# Design review of an antibody Fv against a bacterial cupin

Target, a bacterial cupin: MSGPLAAQEAKVTELLSKDLTNLPGKEGLMITVEYPPGSSDPIHRHKAHAFVYVLEGSVVMQVRGGKQVTLTPGQTFYEGPDDVHVVGRNASGTKPAKFVVFLVKDKGAPVVVPAQ

Starting Fv, with heavy (HC) and light (LC) chains each numbered sequentially: VH: QVQLQQPGAELVKPGASVKLSCKASGYTSTFIAIHWVKQRPGRGLEWIGRISLNLGKTAYNEKFKSKATLQVDKPSSTAYMQLSSLTSEDSAVYYCARNNGFYVNTMDYWGQGTTLTVSS VL: QAVVTQESALTTSPGETVTLTCRSSTGAITEDNYANWVQEKPDHLFTGLIGGTSFRIPGVPARFSGSLIGDKAALTITGGQTEDEAIYFCALFINGVWVFGGGTKLTVL

Here is the predicted structure of the unmutated complex.
Amino acid sequence: MSGPLAAQEAKVTELLSKDLTNLPGKEGLMITVEYPPGSSDPIHRHKAHAFVYVLEGSVVMQVRGGKQVTLTPGQTFYEGPDDVHVVGRNASGTKPAKFVVFLVKDKGAPVVVPAQ
Amino acid sequence: QVQLQQPGAELVKPGASVKLSCKASGYTSTFIAIHWVKQRPGRGLEWIGRISLNLGKTAYNEKFKSKATLQVDKPSSTAYMQLSSLTSEDSAVYYCARNNGFYVNTMDYWGQGTTLTVSS
Amino acid sequence: QAVVTQESALTTSPGETVTLTCRSSTGAITEDNYANWVQEKPDHLFTGLIGGTSFRIPGVPARFSGSLIGDKAALTITGGQTEDEAIYFCALFINGVWVFGGGTKLTVL
């Protein structure tokens, strides 16, 4: 049985957080995520609109019911508030990958919630 | 291993201000914020607010907005809470706790607490 | 003003299963309340056990589990140990504010 977050030395850095005054109760959050070589996420969801842009390396991403895609720098991915993120991993066993995420979410809500 | 270090005790006079510290160490690359919590005997625990360690963005329980000011010093990974215009009602144990807001909004690691005594 | 209510005290024995509950005055507890369970031992030693309703914090013994049962959040200790004697607080995220329950004193005899 794998432990929770066992692959997760993902390095998450907050870049920017702002209350969205024209969208009451919402905030915008911009983070970077760095996947170490060979890392993967557990299955999760966001209570958010999440917009991904790849900065370095290569990542594999899939929401349930959607196409599994391999993304390289400059490519994008979207996850909505009802999507379940079933694959999130570094495509490389030897090189890190890094991406930026912009999220529109309820103020105070977590970035990631476990899912099944 | 994550540790949150707080001073053990502070003794202050009514009307003064005090600045309580919470030094974070041993944490991973996980998105980090610090909660502040007040404990008085018979009154349970009260959430004061939280502050992002990296950005200094705050959220307050409205009840404490005029009493508490949260700050961070990012280079030292230290969060601060200033309590102003102290009265005997402010005598309590004050905890900081890590908010791992990236994954599930947890209060996973707690400081040992600072016992504040406001006495004339 | 939301009120979070817990049993004031419960008694169990080593090896038995006990369930502590947490109720909100605002209605049924859901996954959006991100229920946390925190253990307080003597000398103000606080340790997080569970967050996000059921996520066991790394390093917490497997005998601790969190769930929703009906309208309540629950902490279940399966096969309790004498060292589990402590005060257990739940905390709920309600309308942008964290609200703690009054704590349950668990005695293990």
């Amino acid at each position: 049985m794998s432990g929770p977050l066992a692959a997760q030395e993902a390095k998450v850095t907050e870049l920017l957080s702002k209350d969205l005054t024209n969208l009451p109760g919402k905030e915008g959050l911009m983070i970077t995520v760095e996947y170490p070589p060979g890392s993967s996420d557990p299955i999760h969801r966001h209570k958010a609109h999440a917009f991904v842009y790849v900065l370095e390396g290569s990542v594999v991403m899939q929401v349930r019911g959607g196409k599994q895609v391999t993304l390289t720098p400059g490519q994008t991915f979207y996850e909505g508030p009802d999507d379940v993120h079933v694959v999130g991993r570094n495509a490389s066993g030897t090189k890190p990958a890094k991406f930026v995420v912009f999220l529109v979410k309820d103020k105070g809500a977590p970035v990631v919630v476990p899912a099944q | 291993q994550v540790q949150l270090q707080q001073p053990g005790a502070e003794l202050v006079k009514p009307g003064a201000s005090v600045k309580l510290s919470c030094k974070a160490s041993g944490y991973t690359s996980t998105f980090i914020a610090i909660h502040w919590v007040k404990q008085r005997p018979g009154r349970g625990l009260e959430w004061i607010g939280r502050i992002s360690l990296n950005l200094g963005k705050t959220a307050y329980n409205e009840k404490f907005k005029s009493k508490a000011t949260l700050q961070v010093d990012k280079p030292s990974s230290t969060a601060y809470m200033q309590l102003s215009s102290l009265t005997s009602e402010d005598s309590a144990v004050y905890y900081c706790a890590r908010n791992n807001g990236f994954y599930v909004n947890t209060m996973d690691y707690w400081g040992q607490g600072t016992t504040l005594t406001v006495s004339s | 003003q939301a009120v979070v209510t817990q049993e004031s005290a419960l008694t169990t024995s080593p090896g038995e299963t006990v369930t502590l509950t947490c109720r909100s005055s605002t209605g049924a507890i859901t996954e959006d309340n991100y229920a946390n369970w925190v253990q307080e031992k003597p000398d103000h030693l606080f340790t997080g056990l569970i967050g996000g309703t059921s996520f066991r914090i790394p390093g917490v013994p497997a005998r601790f589990s969190g769930s929703l049962i009906g309208d309540k959040a629950a902490l279940t200790i399966t096969g309790g140990q004498t060292e589990d004697e402590a005060i257990y607080f739940c905390a709920l995220f309600i309308n942008g504010v964290w609200v703690f329950g009054g704590g349950t004193k668990l005695t293990v005899l």

Every structure and outcome here is computed, and none has been confirmed by experiment.

## The heavy-chain loops and their light-chain neighbours

The first candidate changes HC leucine 55 to histidine. The leucine, in CDR-H2, lies along the target strand from Glu14 to Ser17. With this mutation, predicted contact with the target weakens. The histidine hydrogen-bonds to target Glu14 but touches nothing else, and three hydrogen bonds disappear elsewhere. One polar contact is probably a poor trade for broad packing.

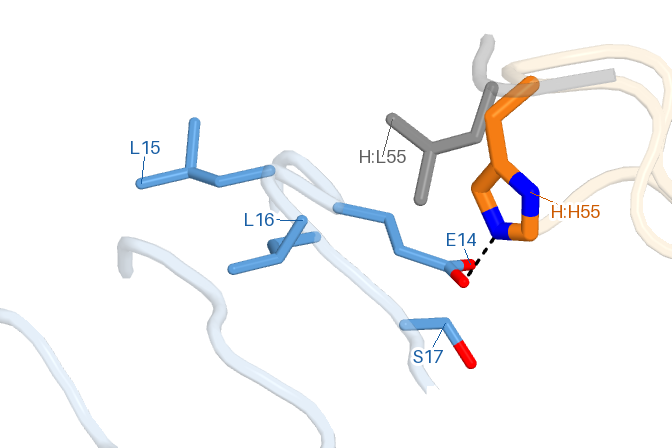
HC leucine 55 (gray) to histidine (orange), with target Glu14 to Ser17 in blue. Throughout, dashed lines are the polar contacts of just the one model drawn; the text counts only contacts that most of the models share.

The next candidate combines HC arginine 50 to phenylalanine, LC tyrosine 34 to arginine and LC phenylalanine 55 to leucine. HC Arg50 grazes target Gly108, LC Tyr34 rests on target Pro110, and LC Phe55 has no lasting contact. Modelled association deteriorates sharply. No reliable pose emerges, so contacts cannot show which mutation is responsible.

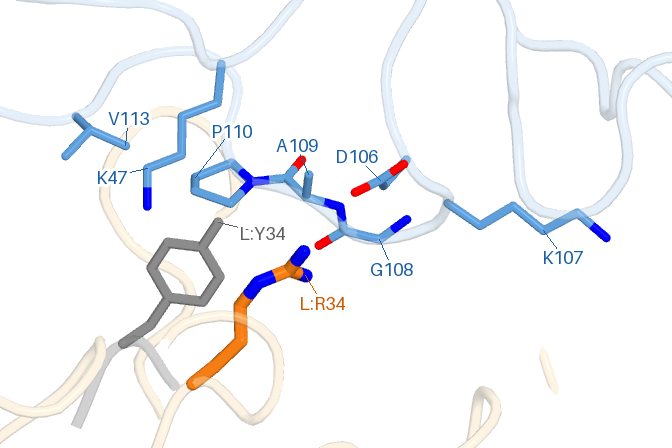
LC tyrosine 34 to arginine, near target Lys47 and Asp106 to Pro110.

Back on target Glu14 to Ser17, a candidate changes HC leucine 55 to tyrosine. According to the prediction, this variant binds worse than the working design, still the starting Fv. The tyrosine covers target Glu14 to Leu16 but misses Ser17. Together with the histidine result, this suggests that a branched aliphatic side chain fits the strand better than a polar ring.

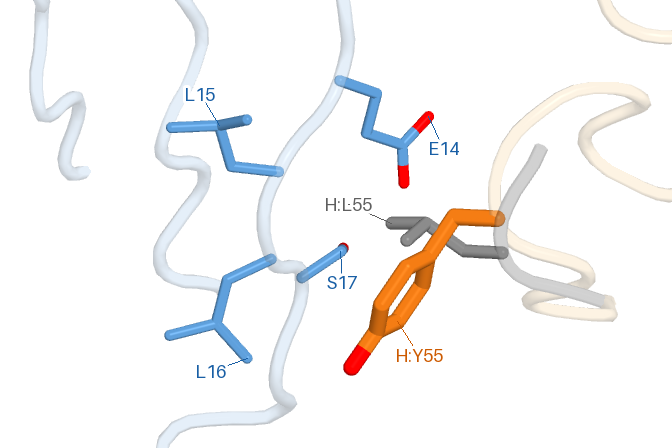
HC leucine 55 to tyrosine, beside target Glu14 to Ser17.

Three mutations follow together: HC serine 52 to glutamate, HC tyrosine 103 to histidine and LC aspartate 32 to alanine. The serine hydrogen-bonds to target Glu14, the tyrosine touches target Pro42 and Val112, and the aspartate pairs with target Lys47. Predicted affinity stands about level with the working design, which is kept. The glutamate brings a like charge near target Glu14, the histidine retains only Val112, and the salt bridge goes. New hydrogen bonds from HC Phe31, Asn54 and Phe102 may offset the losses.

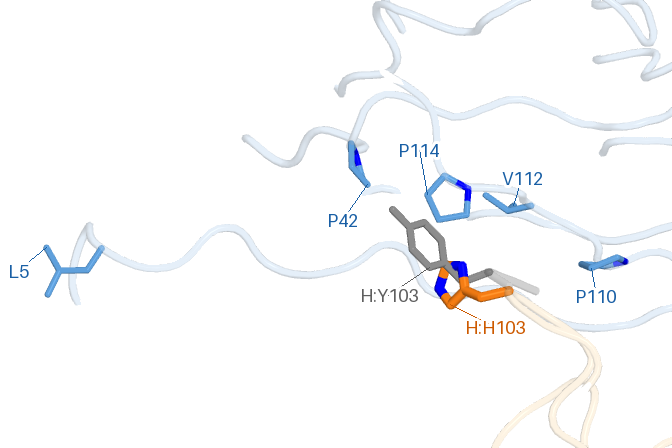
HC tyrosine 103 to histidine, with target Pro42, Val112 and Pro114.

## CDR-H1 and the strand around target Val12

The next mutation is HC serine 29 to lysine. The serine touches target Lys11 and hydrogen-bonds to the backbones of Ala10 and Val12. Of the two designs, the better predicted binder is the variant, which becomes the working design. The lysine itself makes no stable contact. However, the backbones of HC Phe31 and Phe102 gain hydrogen bonds to target Glu14 and Val111 respectively, and LC Tyr34 reaches target Ala109, while HC Ser52 releases Glu14. The benefit may come indirectly, from the loops settling differently.

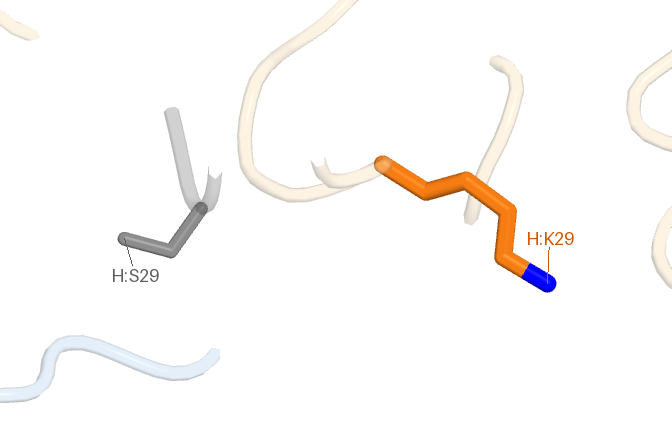
HC serine 29 to lysine, with the old binder laid onto the new pose and no target residue near enough to draw.

Another candidate changes HC phenylalanine 31 to valine. The ring sits among target Val12, Glu14, Leu29, Ile31 and Val111. Once it is replaced, contact with the target is expected to weaken greatly. The valine holds no steady contact, and although HC Ile32 now meets target Val12 and Glu14, HC Gly101 and Phe102 lose their backbone bonds to target Val111. Valine is probably too short to fill this largely hydrophobic patch.

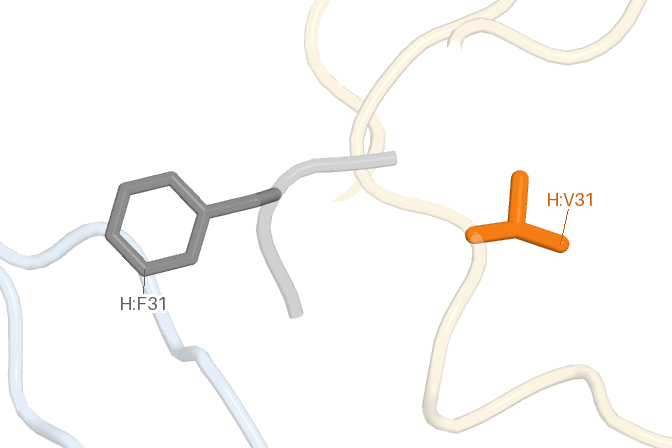
HC phenylalanine 31 to valine, with the old binder overlaid on the new pose and no target residue within drawing range.

## The light-chain loops and CDR-H2

LC phenylalanine 55 to tyrosine adds a hydroxyl to a CDR-L2 residue with no regular target partner. Modelled association seems to hold, and the working design stays. The new tyrosine and HC Tyr103 both touch target Pro4, apparently to little effect.

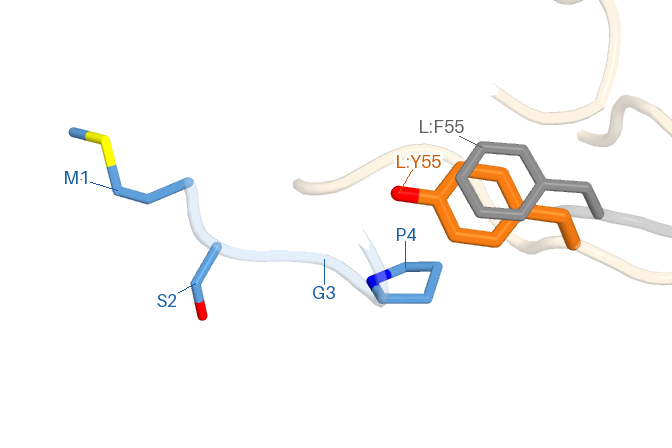
LC phenylalanine 55 to tyrosine, near target Met1 to Pro4.

The next candidate changes HC arginine 50 to glycine, HC leucine 55 to methionine and HC lysine 57 to phenylalanine. The arginine skims target Gly108, and the leucine now rests on target Glu14 and Leu16. The lysine hydrogen-bonds to target Ser17 and forms salt bridges with Asp19 and Glu27. The prediction has this variant binding far worse than the working design. Its placement is too uncertain to read. Losing the positive charge beside two carboxylates is a plausible cause, but the three mutations cannot be separated.

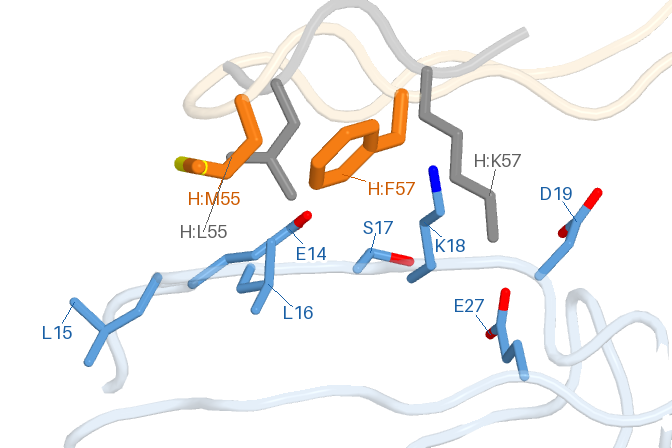
HC lysine 57 to phenylalanine and HC leucine 55 to methionine, with target Glu14 to Asp19 and Glu27.

In CDR-L3, LC phenylalanine 93 to leucine alters a residue lying against target Gly108. Computed affinity stands above that of the working design, and the mutation is carried forward. The leucine keeps the same contact, while HC Phe31 loses touch with target Leu29. A smaller side chain may sit more easily against this loop, but the contacts do not explain the gain.

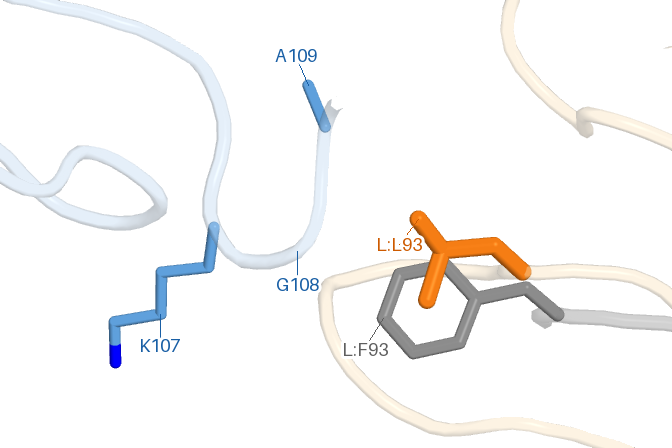
LC phenylalanine 93 to leucine, with target Lys107, Gly108 and Ala109.

LC phenylalanine 55 to tyrosine returns on this new background, where the phenylalanine still lacks a partner. Neither the variant nor the working design is clearly the better predicted binder, so the phenylalanine stays. This time the tyrosine makes no lasting contact.

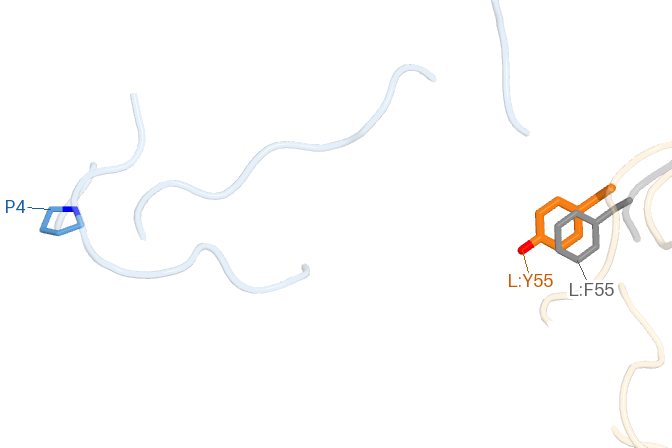
LC phenylalanine 55 to tyrosine, with target Pro4.

## CDR-H3 and the loop around target Val112

HC phenylalanine 102 to tyrosine modifies a residue that lies against target Val12, Val111 and Val112 and pairs its backbone with the latter two. Predicted contact with the target persists essentially unchanged, and the mutation is not adopted. The tyrosine reproduces every interaction, so its hydroxyl seems to add little.

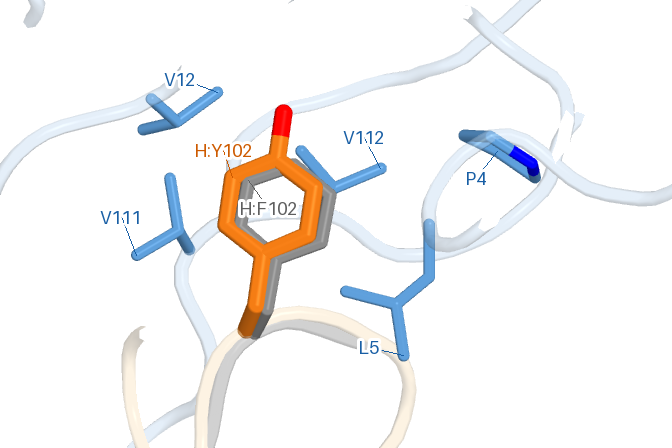
HC phenylalanine 102 to tyrosine, among target Val12, Val111 and Val112.

A further candidate joins HC phenylalanine 102 to tyrosine with HC methionine 107 to phenylalanine and LC phenylalanine 55 to tyrosine. Of the old residues, only HC Phe102 consistently touches the target, at those three valines. Modelled association seems to improve, and all three mutations enter the working design.

Contacts at the mutated positions stay the same. HC Phe31 regains target Leu29 but gives up its backbone bond to Glu14, which now hydrogen-bonds with HC Ser52 and Asn54. Since each tyrosine is neutral alone, HC Phe107 may be reshaping the loop from behind. It is never tested by itself, however, so the gain belongs to the combination.

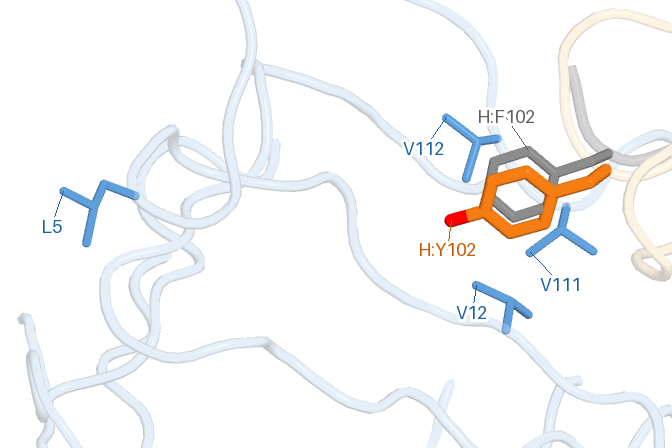
HC phenylalanine 102 to tyrosine, with target Leu5, Val12, Val111 and Val112.

HC tyrosine 103 to arginine replaces a ring that now spans target Val112 and Pro114. According to the prediction, the variant binds worse than the working design. The arginine keeps only Val112. HC Val104 loses its backbone bond to that residue, and target Glu14 trades a bond with HC Ser52 for one with HC Phe31. A flexible, charged side chain probably covers the nonpolar valine and proline less well.

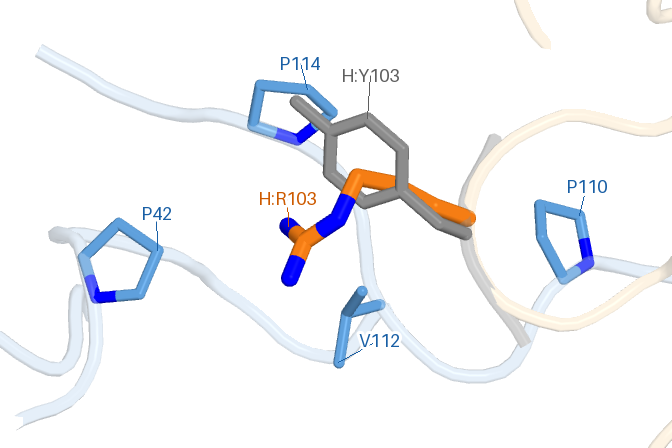
HC tyrosine 103 to arginine, near target Pro42, Pro110, Val112 and Pro114.

HC tyrosine 103 to asparagine puts a small amide in place of the same ring. Expected affinity falls below that of the working design. Again target Val112 stays in contact, while the Pro114 contact and the HC Val104 backbone bond disappear. The shared losses suggest that a ring helps align the two loops, consistent with histidine being tolerated in an earlier combination.

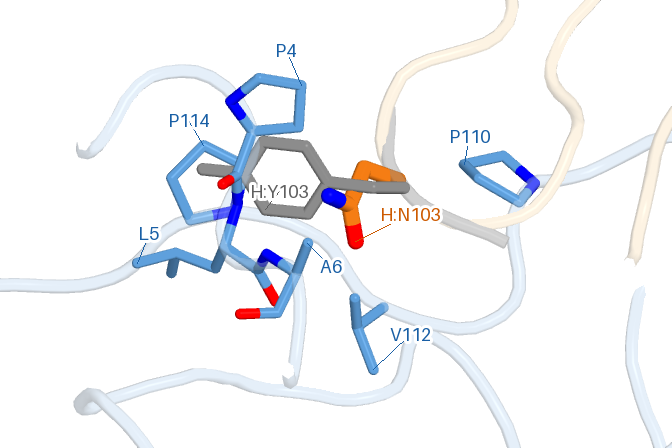
HC tyrosine 103 to asparagine, near target Pro110, Val112 and Pro114.

## The heavy-chain loops around target Glu14

The next candidate changes HC phenylalanine 31 to histidine, HC glycine 101 to tyrosine and HC asparagine 105 to glutamate. The phenylalanine fills its hydrophobic patch, the glycine pairs with the backbone of target Val111, and the asparagine bonds to the backbone of target Gly108 while touching Pro110. The better predicted binder is the working design, by a wide margin. The histidine and tyrosine contact only target Glu14, the glutamate keeps only Pro110, and HC Val104 loses its backbone bond. Reduced hydrophobic burial and broken backbone pairing probably both contribute.

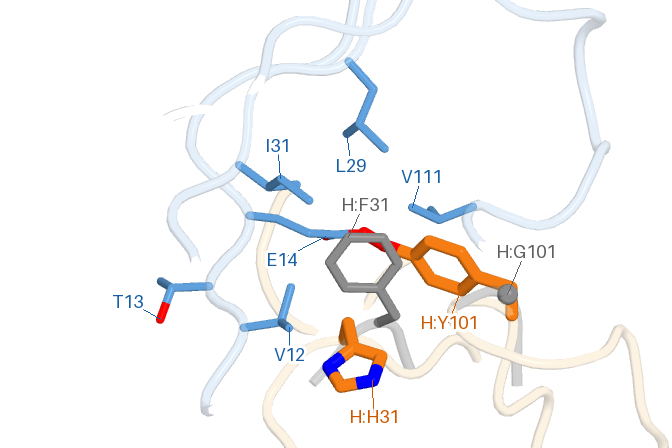
HC phenylalanine 31 to histidine and HC glycine 101 to tyrosine, with target Val12, Glu14, Leu29, Ile31 and Val111.

Another candidate combines HC phenylalanine 31 to tyrosine, HC serine 52 to tyrosine and HC lysine 57 to proline. The phenylalanine occupies the same patch, the serine bonds to target Glu14, and the lysine engages target Ser17, Lys18, Asp19 and Glu27. With these mutations, contact with the target is predicted to weaken. HC Tyr31 preserves the ring's packing and adds a backbone bond to target Val12. HC Tyr52 merely leans on Glu14, HC Pro57 touches Glu14 and Ser17 without salt bridges, and HC Leu55 loses Glu14 and Leu16. This points to CDR-H2 as the likely source of the loss, though no mutation is isolated.

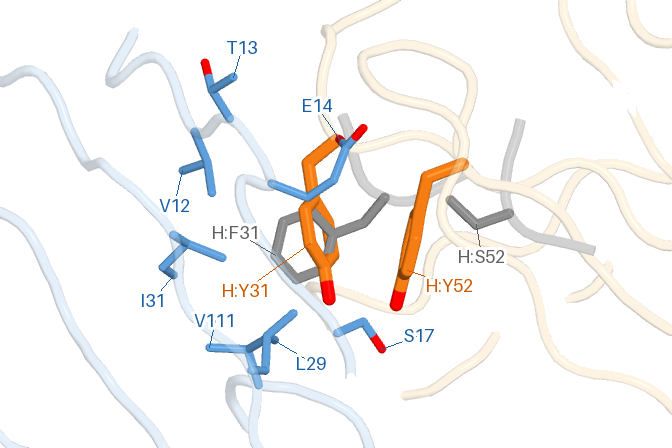
HC phenylalanine 31 to tyrosine and HC serine 52 to tyrosine, with target Val12, Glu14, Ser17 and Val111.

## The whole interface

The best design carries HC Lys29, Tyr102 and Phe107 with LC Tyr55 and Leu93. Its interface is confidently modelled, and it is predicted to bind far better than the starting Fv.

Final sequence: VH: QVQLQQPGAELVKPGASVKLSCKASGYTKTFIAIHWVKQRPGRGLEWIGRISLNLGKTAYNEKFKSKATLQVDKPSSTAYMQLSSLTSEDSAVYYCARNNGYYVNTFDYWGQGTTLTVSS VL: QAVVTQESALTTSPGETVTLTCRSSTGAITEDNYANWVQEKPDHLFTGLIGGTSYRIPGVPARFSGSLIGDKAALTITGGQTEDEAIYFCALLINGVWVFGGGTKLTVL

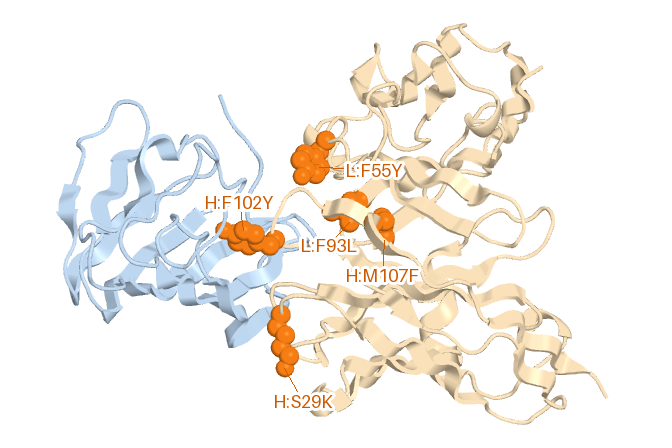
The final complex, with the target pale blue, the binder pale orange and side chains that differ from the start as orange spheres.

The predictions favor a binder that holds both the target strand from Val12 to Asp19 and the target loop from Gly108 to Pro114. Between them, HC 31 needs a large hydrophobic ring. Along the strand, they favor leucine at HC 55 and probably a positive charge at HC 57, facing target Asp19 and Glu27, although that lysine is only replaced in combinations.

Along the loop, they favor backbone pairing through HC 101, 102 and 104, aromatic side chains at HC 102 and 103, and leucine over phenylalanine at LC 93. HC Arg50, Gly101 and Asn105 and LC Tyr34 are prudent to keep, again on evidence from combinations alone. Positions without direct contact, such as HC Lys29, can also matter. The changes to avoid are a small side chain at HC 31, a polar ring at HC 55, and arginine or asparagine at HC 103.